A nanobody against a Planctomycetota peroxiredoxin

The target is a peroxiredoxin from Planctomycetota: MPPVLPDNSRLTPRAEPLAAGEQAPEFTLLDSERQPVSLSQLLERARVVVLSFFPFAFTSVCGKEMTDFTRSRERFAERGAAVVGVSCDSFAALKAWKERDGIAIPLLSDWRRQVCRAYGLWWSELETAGRGTVVVGPGRKVLWASAREPSCALDVEEALAALDAATERR

The starting nanobody, numbered sequentially and not by an antibody scheme: QVQLQESGGGLVQAGGSLRLSCAASGYTDSINVMGWYRQAPGKEREFVAAISRRGRAYYADSVKGRFTISRDNAKNTVYLQMNSLKPEDTAVYYCAAVGRNSAFYDYWGQGTQVTVSS

Predicted structure:
Amino acid sequence: MPPVLPDNSRLTPRAEPLAAGEQAPEFTLLDSERQPVSLSQLLERARVVVLSFFPFAFTSVCGKEMTDFTRSRERFAERGAAVVGVSCDSFAALKAWKERDGIAIPLLSDWRRQVCRAYGLWWSELETAGRGTVVVGPGRKVLWASAREPSCALDVEEALAALDAATERR
Amino acid sequence: QVQLQESGGGLVQAGGSLRLSCAASGYTDSINVMGWYRQAPGKEREFVAAISRRGRAYYADSVKGRFTISRDNAKNTVYLQMNSLKPEDTAVYYCAAVGRNSAFYDYWGQGTQVTVSS
Repeated sequence: MPPVLPDNSRLTPRAEPLAAGEQAPEFTLLDSERQPVSLSQLLERARVVVLSFFPFAFTSVCGKEMTDFTRSRERFAERGAAVVGVSCDSFAALKAWKERDGIAIPLLSDWRRQVCRAYGLWWSELETAGRGTVVVGPGRKVLWASAREPSCALDVEEALAALDAATERR
Repeated sequence: QVQLQESGGGLVQAGGSLRLSCAASGYTDSINVMGWYRQAPGKEREFVAAISRRGRAYYADSVKGRFTISRDNAKNTVYLQMNSLKPEDTAVYYCAAVGRNSAFYDYWGQGTQVTVSS
């Protein structure tokens, strides 16, 4: 069967990044293995989903972020958090990149740019996703969000601290 | 490889309490986080509570203050103390576990029914 890109055309673009307390828009995107993955399905298998939006596969800042997340998977998992990367690269480019750089976190292809625009993470000059992190909890509630300059990789320690602050402690 | 077995479900009146248990067996050194999801008829499965190997606990907003999760690492067992139960808590409760190198709950029990009557 020919592959069909998931339809997110009902999503509404926004100028501002999502903020804590808002509801994260639902989406379905292909992962690097061409499997459709929805945000709700991720939340059925993880308490919290950390969505890491980035502009381009194969670039140094994006590479640092994804390999840092890969190395820190157990620390996120201990907090009930699954990290998922999102960019506007094709699923094929994302697969090749994961294989080349040993990236073990799922990468989702926002090929039509519909999700990054609905999340307010749009880099208009290059027509791709902006750099940002959105921590989503049960019921698709945004627990924390950070939009960053494209040149500024997210520090894993900052993300872990934000996750601890945004979620219940013992 | 990892098996999860729940116990302690049943019928209870609103305002009552139940304690659920989940024992893990098999290759338990691979387990990082243990917890509970629940699913009511016609609804999506939802997160309830989880506890890490180090004892850090997390709760859904709907159960905070009423449910307490705890863990006995020596027995590879997690407990869910459910107090002040409401009819809305009626569901099948599933024990679930996250492996050391996975962020997703990949191990699931068969579920135990909790029914809270008015």

All structures and binding outcomes here come from computation, and none has been measured.

The first step gives the binder aspartate in place of Ala57, which grazes the target's Arg170, and tyrosine in place of Phe104, which nestles among the target's Leu42, Arg45, Ala46, Ala82 and Pro106. Predicted affinity is far lower, so the starting design remains the running best. No reliable pose emerges to show which mutation is responsible.

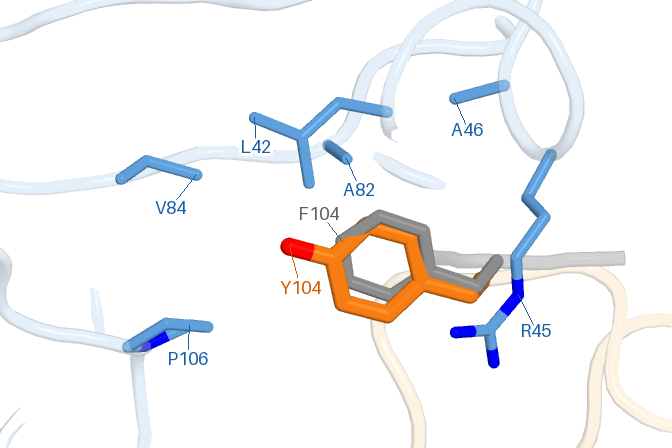
Tyrosine (orange) in place of Phe104 (gray), with target residues including Leu42, Ala82 and Pro106 in blue. Dashes in these pictures mark polar contacts in a single prediction; the text follows the consensus of the predictions, so the two can differ.

Next, CDR2 takes aspartate in place of Gly55, proline in place of Ala57 and arginine in place of Tyr58. Of the old residues, only the tyrosine makes firm contact, against the target's Arg47, Arg79 and Thr167. The set is predicted to be very harmful and is dropped. The pose is uncertain, but the new arginine may be repelled by those of the target.

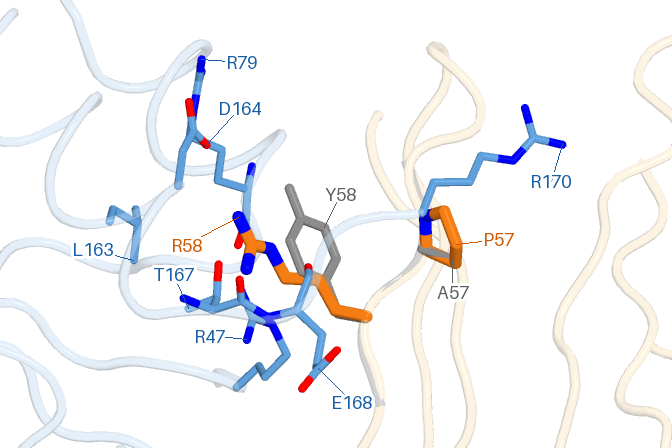
Arginine in place of Tyr58 and proline in place of Ala57, overlaid on the earlier pose near the target's Arg47, Arg79 and Arg170.

Glycine in place of Asn32, which rests on the target's Glu78, comes with serine in place of Asn101, which brushes the target's Arg73. The pair is inferior by the score and is set aside. The binder shifts, both new residues make only faint contact, and its framework Tyr37 loses a hydrogen bond to the target's Ala46 backbone. Glycine may leave CDR1 less well supported.

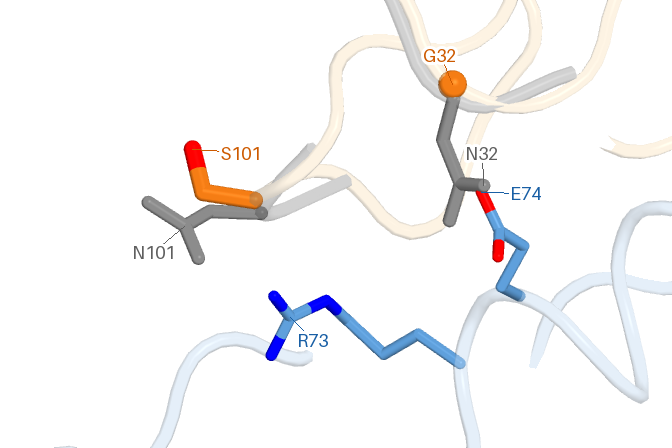
Glycine in place of Asn32 and serine in place of Asn101, with the old binder overlaid on the new pose, near the target's Arg73 and Glu74.

The following step puts histidine in place of Val33, which lies against the target's Glu78, and leucine in place of the peripheral Ala57. Predicted affinity is much lower, and neither is kept. The binder cannot be placed with confidence, so crowding by the histidine ring is only a possibility.

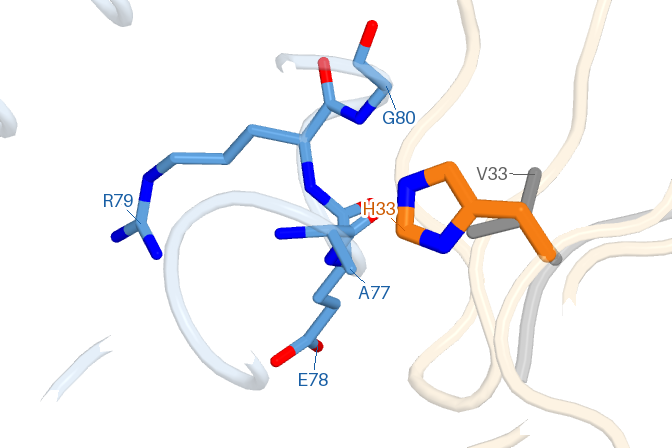
Histidine in place of Val33, overlaid on the earlier pose beside the target's Ala77 to Gly80.

In CDR3, asparagine goes in place of Ala103, which touches the target's Ala77 and Ala82. Phenylalanine goes in place of Tyr105, which lies on the target's Arg45 and Ala46 and pairs backbones with that arginine. This design is superior by the score and becomes the running best. Asn103 hydrogen-bonds to the target's Arg73 backbone, while Phe105 preserves the backbone pairing. The added bond may explain the gain, though neither mutation is tested alone.

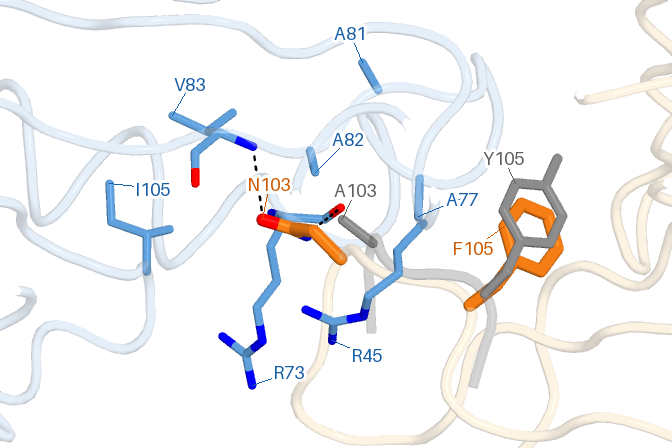
Asparagine in place of Ala103 and phenylalanine in place of Tyr105, with the target's Arg45, Arg73 and Ala82.

The same loop then takes glutamine in place of Asn103, valine in place of Phe104 and glutamine in place of Phe105. The old residues meet the target's Arg73, its pocket around Leu42 and its Arg45, respectively. The trio is predicted to be severely harmful and is discarded. No dependable pose results, plausibly because two packed rings vanish at once.

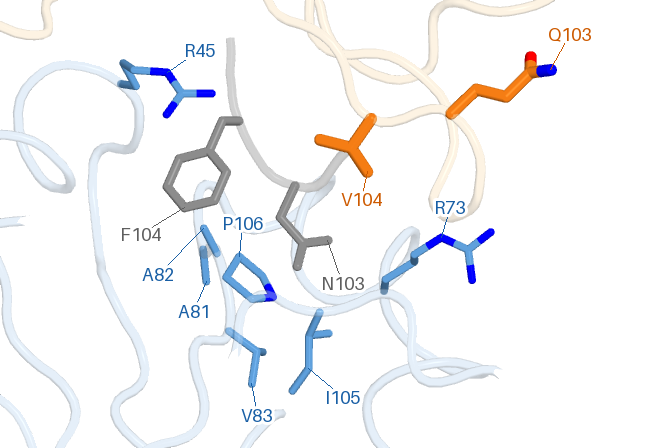
Valine in place of Phe104 and glutamine in place of Asn103, overlaid on the earlier pose by the target's Arg45, Arg73 and Pro106.

Another step combines threonine in place of Arg56 with isoleucine in place of both Tyr58 and Phe104. The arginine forms a salt bridge with the target's Asp164, the tyrosine covers the target's Arg47, Arg79 and Gly80, and the phenylalanine fills the pocket. Far inferior by the score, the variant is dropped. It has no trustworthy pose; smaller branched side chains may replace neither the charge nor the flat rings.

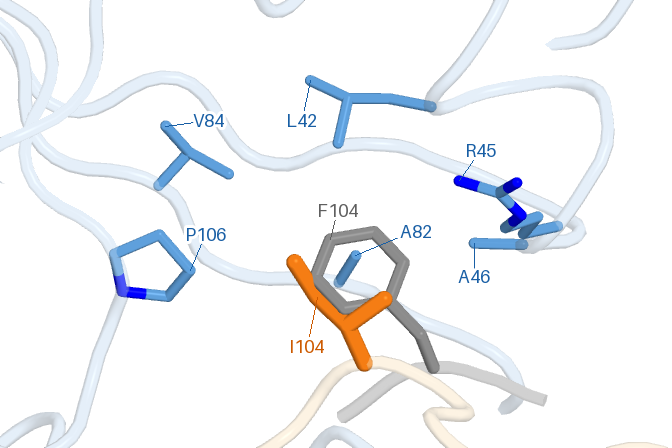
Isoleucine in place of Phe104, among the target's Leu42, Ala82 and Pro106.

Tyrosine in place of Ser52, asparagine in place of Arg56 and tyrosine in place of Phe105 alter residues that meet the target's Glu78, Asp164 and Arg45, respectively. Predicted affinity is far lower, and the running best stands. The pose is unresolved. Since the starting design accommodates Tyr105, suspicion falls on bulk at position 52 or the loss of the arginine.

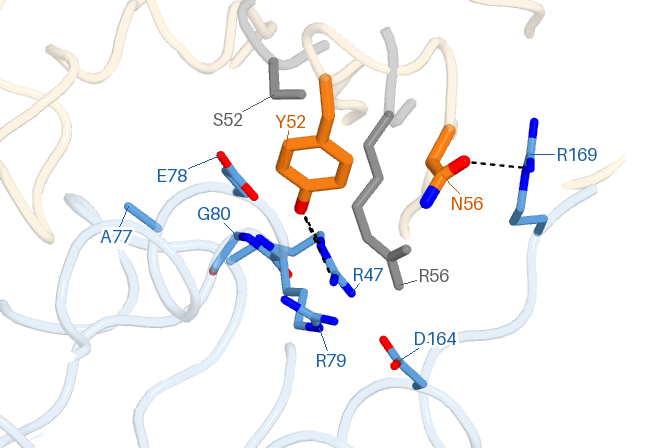
Tyrosine in place of Ser52 and asparagine in place of Arg56, near the target's Glu78, Arg79 and Asp164.

The binder next receives isoleucine in place of Asn32, now only skimming the target's Glu74 and Glu78, aspartate in place of Tyr58 on the target's arginines, and tyrosine in place of Phe104 in the pocket. The combination is predicted to be harmful and is not retained. Ile32 meets the target's Glu74, Asp58 forms a salt bridge with the target's Arg47, and Tyr104 stays in the pocket. The bridge may not repay the lost ring, or the hydroxyl may be costly to bury.

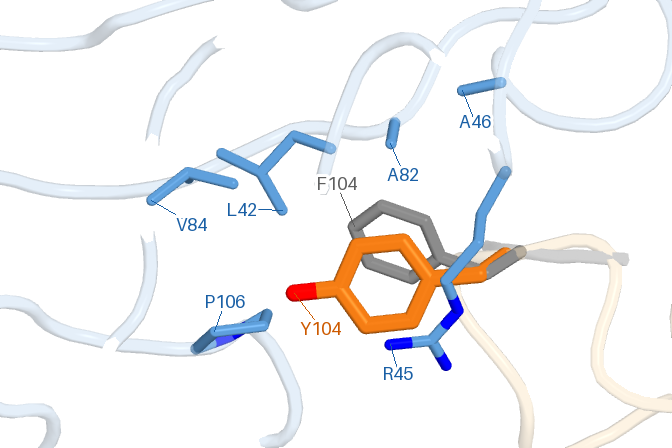
Tyrosine in place of Phe104, with the target's Leu42, Arg45, Ala82 and Pro106.

Histidine in place of the loosely engaged Asn32 is then joined by glutamate in place of Arg56, partner of the target's Asp164, and tryptophan in place of the pocket-filling Phe104. The result is inferior by the score and is left behind. His32 reaches the target's Ala77 and Trp104 adds the target's Val84 to the pocket contacts, but Glu56 finds no partner. The pocket seems to admit a larger ring, so the lost salt bridge may be the cost.

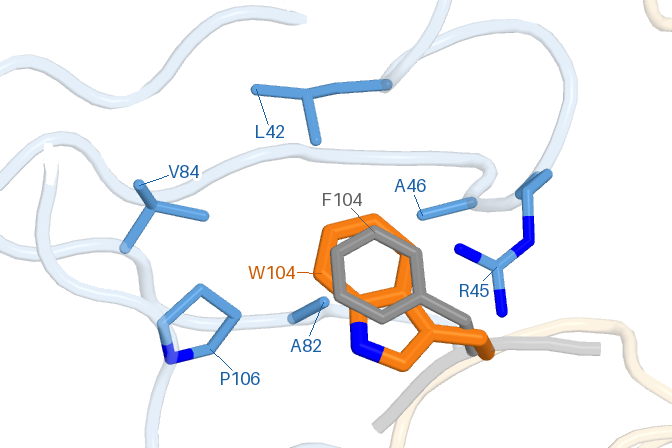
Tryptophan in place of Phe104, with the target's Leu42, Val84 and Pro106.

CDR2 now takes arginine in place of Ser52, glutamate in place of Arg56 and phenylalanine in place of Tyr58, where the old residues face the target's Glu78, Asp164 and Arg47. Predicted affinity is much lower, and all are dropped. Arg52 bridges to the target's Glu78 but approaches its Arg79, Phe58 stays on the target's Arg47, and Glu56 is again idle. Poorly matched charges are a likely cause.

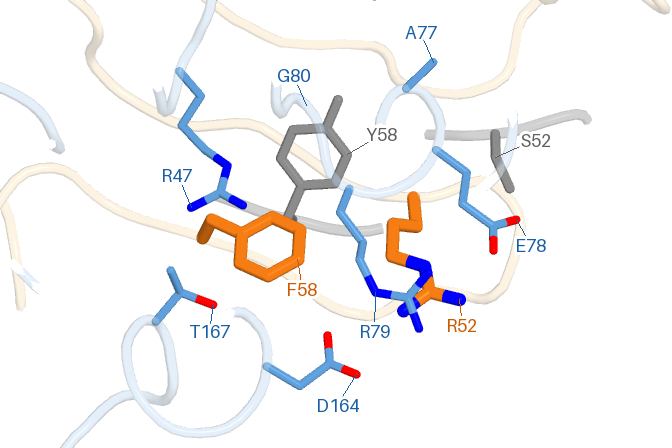
Phenylalanine in place of Tyr58 and arginine in place of Ser52, near the target's Arg47, Glu78 and Arg79.

Valine in place of Asn32 and aspartate in place of Asn101 change two marginal contacts, the first with the target's Glu74 and Glu78, the second with its Arg73. The pair is predicted to be helpful and joins the running best. Val32 settles against the target's Glu74, while Asp101 still only grazes the arginine. Closer packing or charge attraction could each contribute.

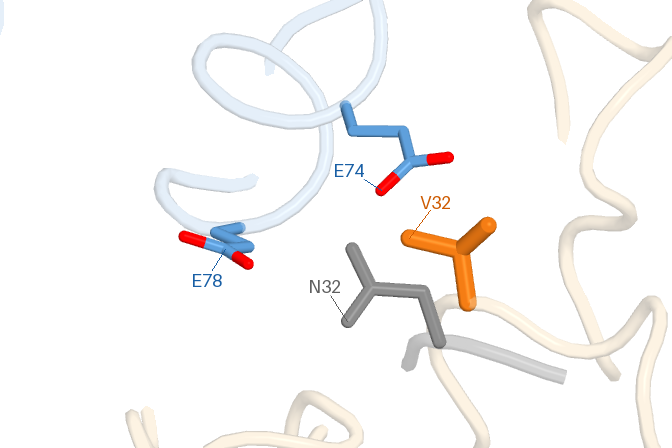
Valine in place of Asn32, beside the target's Glu74 and Glu78.

A single mutation puts tyrosine in place of Asp106, which forms a salt bridge with the target's Arg45. By the score it is far inferior, and the aspartate stays. No credible pose is found, suggesting that this charge pair anchors CDR3.

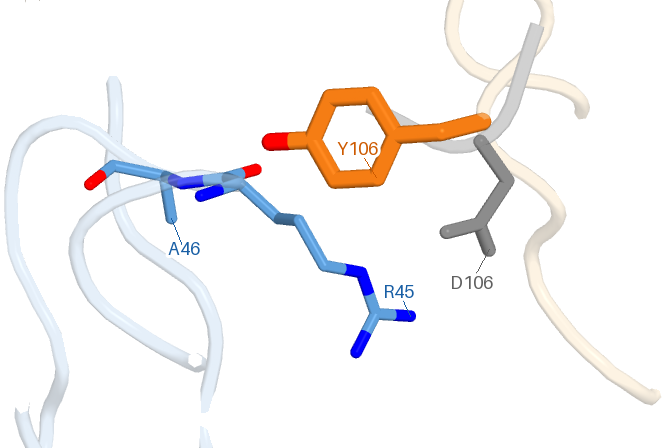
Tyrosine in place of Asp106, overlaid on the earlier pose by the target's Arg45 and Ala46.

Tryptophan in place of Phe105 enlarges the ring lying on the target's Arg45. It is predicted to be very harmful and is rejected. Trp105 keeps the backbone pairing and reaches the target's Ala46, but the binder's Tyr37 loses its hydrogen bond to that alanine and its contact with the target's Glu44. The larger ring may push the framework away.

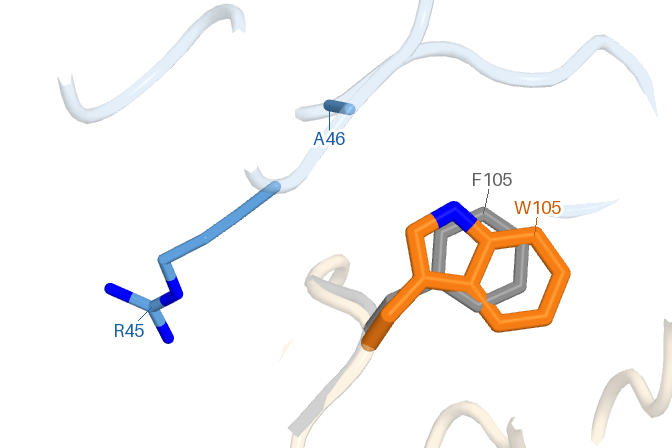
Tryptophan in place of Phe105, with the target's Arg45 and Ala46.

Isoleucine then goes in place of Arg100, which has a salt bridge to the target's Glu74 and a backbone hydrogen bond to its Arg73. The mutation is predicted to be harmless, but brings no clear gain and is not kept. Ile100 hardly reaches either residue, so those bonds appear dispensable.

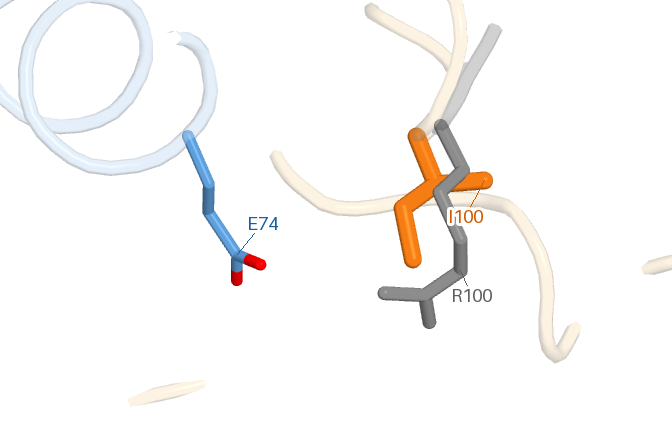
Isoleucine in place of Arg100, near the target's Glu74.

Proline in place of Gly99, which has no lasting contact, accompanies glycine in place of Ser102, which brushes the target's Arg73. Predicted affinity is about the same, and the running best is unchanged. Neither new residue engages the target any further, which may explain the indifference.

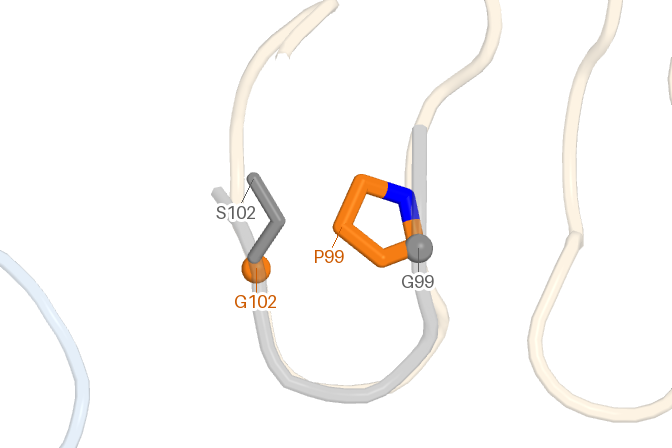
Glycine in place of Ser102 and proline in place of Gly99, with no target residue near enough to draw.

Serine in place of Val98 changes a CDR3 residue that lightly touches the target's Ala77. The mutation is superior by the score and is carried forward. Ser98 makes equally faint contact, so its own interactions do not explain the gain. CDR1 may settle better, as the binder's Val32 now also meets the target's Ala77 and Glu78.

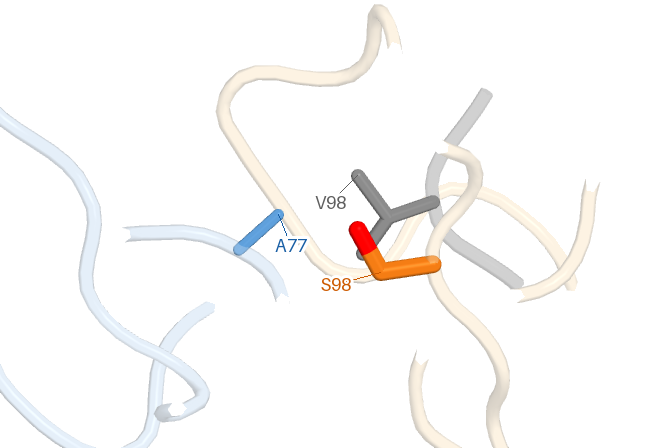
Serine in place of Val98, near the target's Ala77.

Threonine goes in place of both Val33 and Ala57, with isoleucine in place of Ser98. The valine rests on the target's Glu78, the alanine has no steady partner, and the serine skims the target's Ala77. Predicted affinity is higher, and all are kept. Thr33 hydrogen-bonds to the target's backbone at Ala77 and Glu78, Ile98 covers the target's Ala77 and Gly80, and Thr57 stays clear. The binder's Arg53 also gains a salt bridge to the target's Glu74. The new bonds and packing probably help, though their shares cannot be separated.

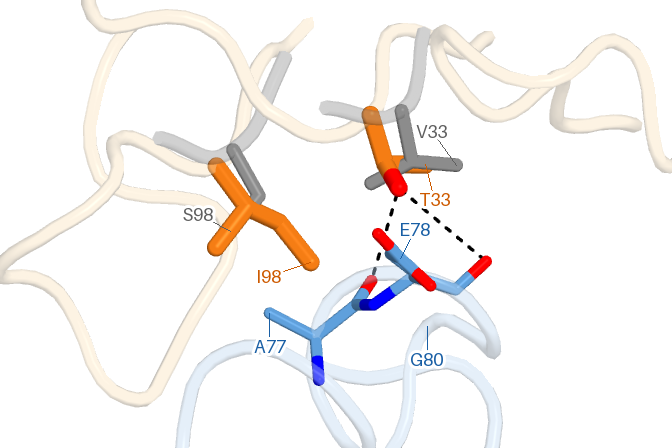
Threonine in place of Val33 and isoleucine in place of Ser98, with the target's Ala77, Glu78 and Gly80.

This design is the best overall, with predicted affinity far higher than at the start. It carries Val32, Thr33, Thr57, Ile98, Asp101, Asn103 and Phe105: QVQLQESGGGLVQAGGSLRLSCAASGYTDSIVTMGWYRQAPGKEREFVAAISRRGRTYYADSVKGRFTISRDNAKNTVYLQMNSLKPEDTAVYYCAAIGRDSNFFDYWGQGTQVTVSS

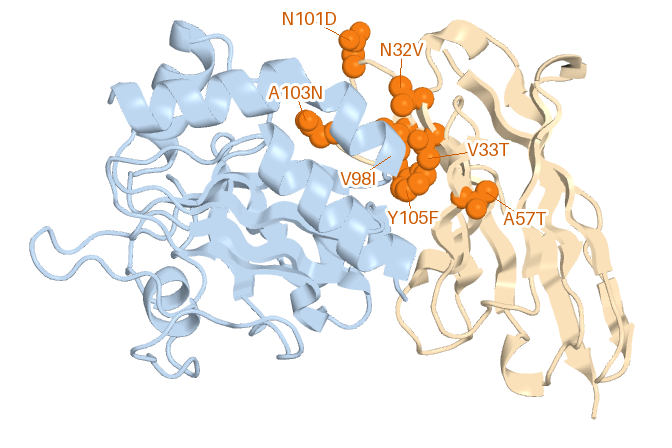
The final complex, with the target pale blue, the binder pale orange and the side chains that differ from the start as orange spheres.

Against this target, the predictions favor a CDR3 with Phe104 in the largely nonpolar pocket, Phe105 along the target's Arg45, and Asp106 pairing with that arginine's charge. In CDR2 they favor a small residue at 52, Arg56 opposite the target's Asp164, and Tyr58 across the target's Arg47 and Arg79. The evidence for these CDR2 positions and for 104 comes only from combined mutations.

Along the target's stretch from Arg73 to Gly80, the favored binder offers branched nonpolar side chains at 32 and 98, although serine also surpasses valine at 98. It adds an acid at 101 and short polar side chains at 33 and 103 that bond to the target's backbone. Binder positions 99, 100 and 102 appear tolerant. The predictions argue against removing the acid at 106 or putting tryptophan at 105 and, less certainly, against reversing the charge at 56, stripping the rings from 58 and 104, or loosening the hold of the binder's Tyr37.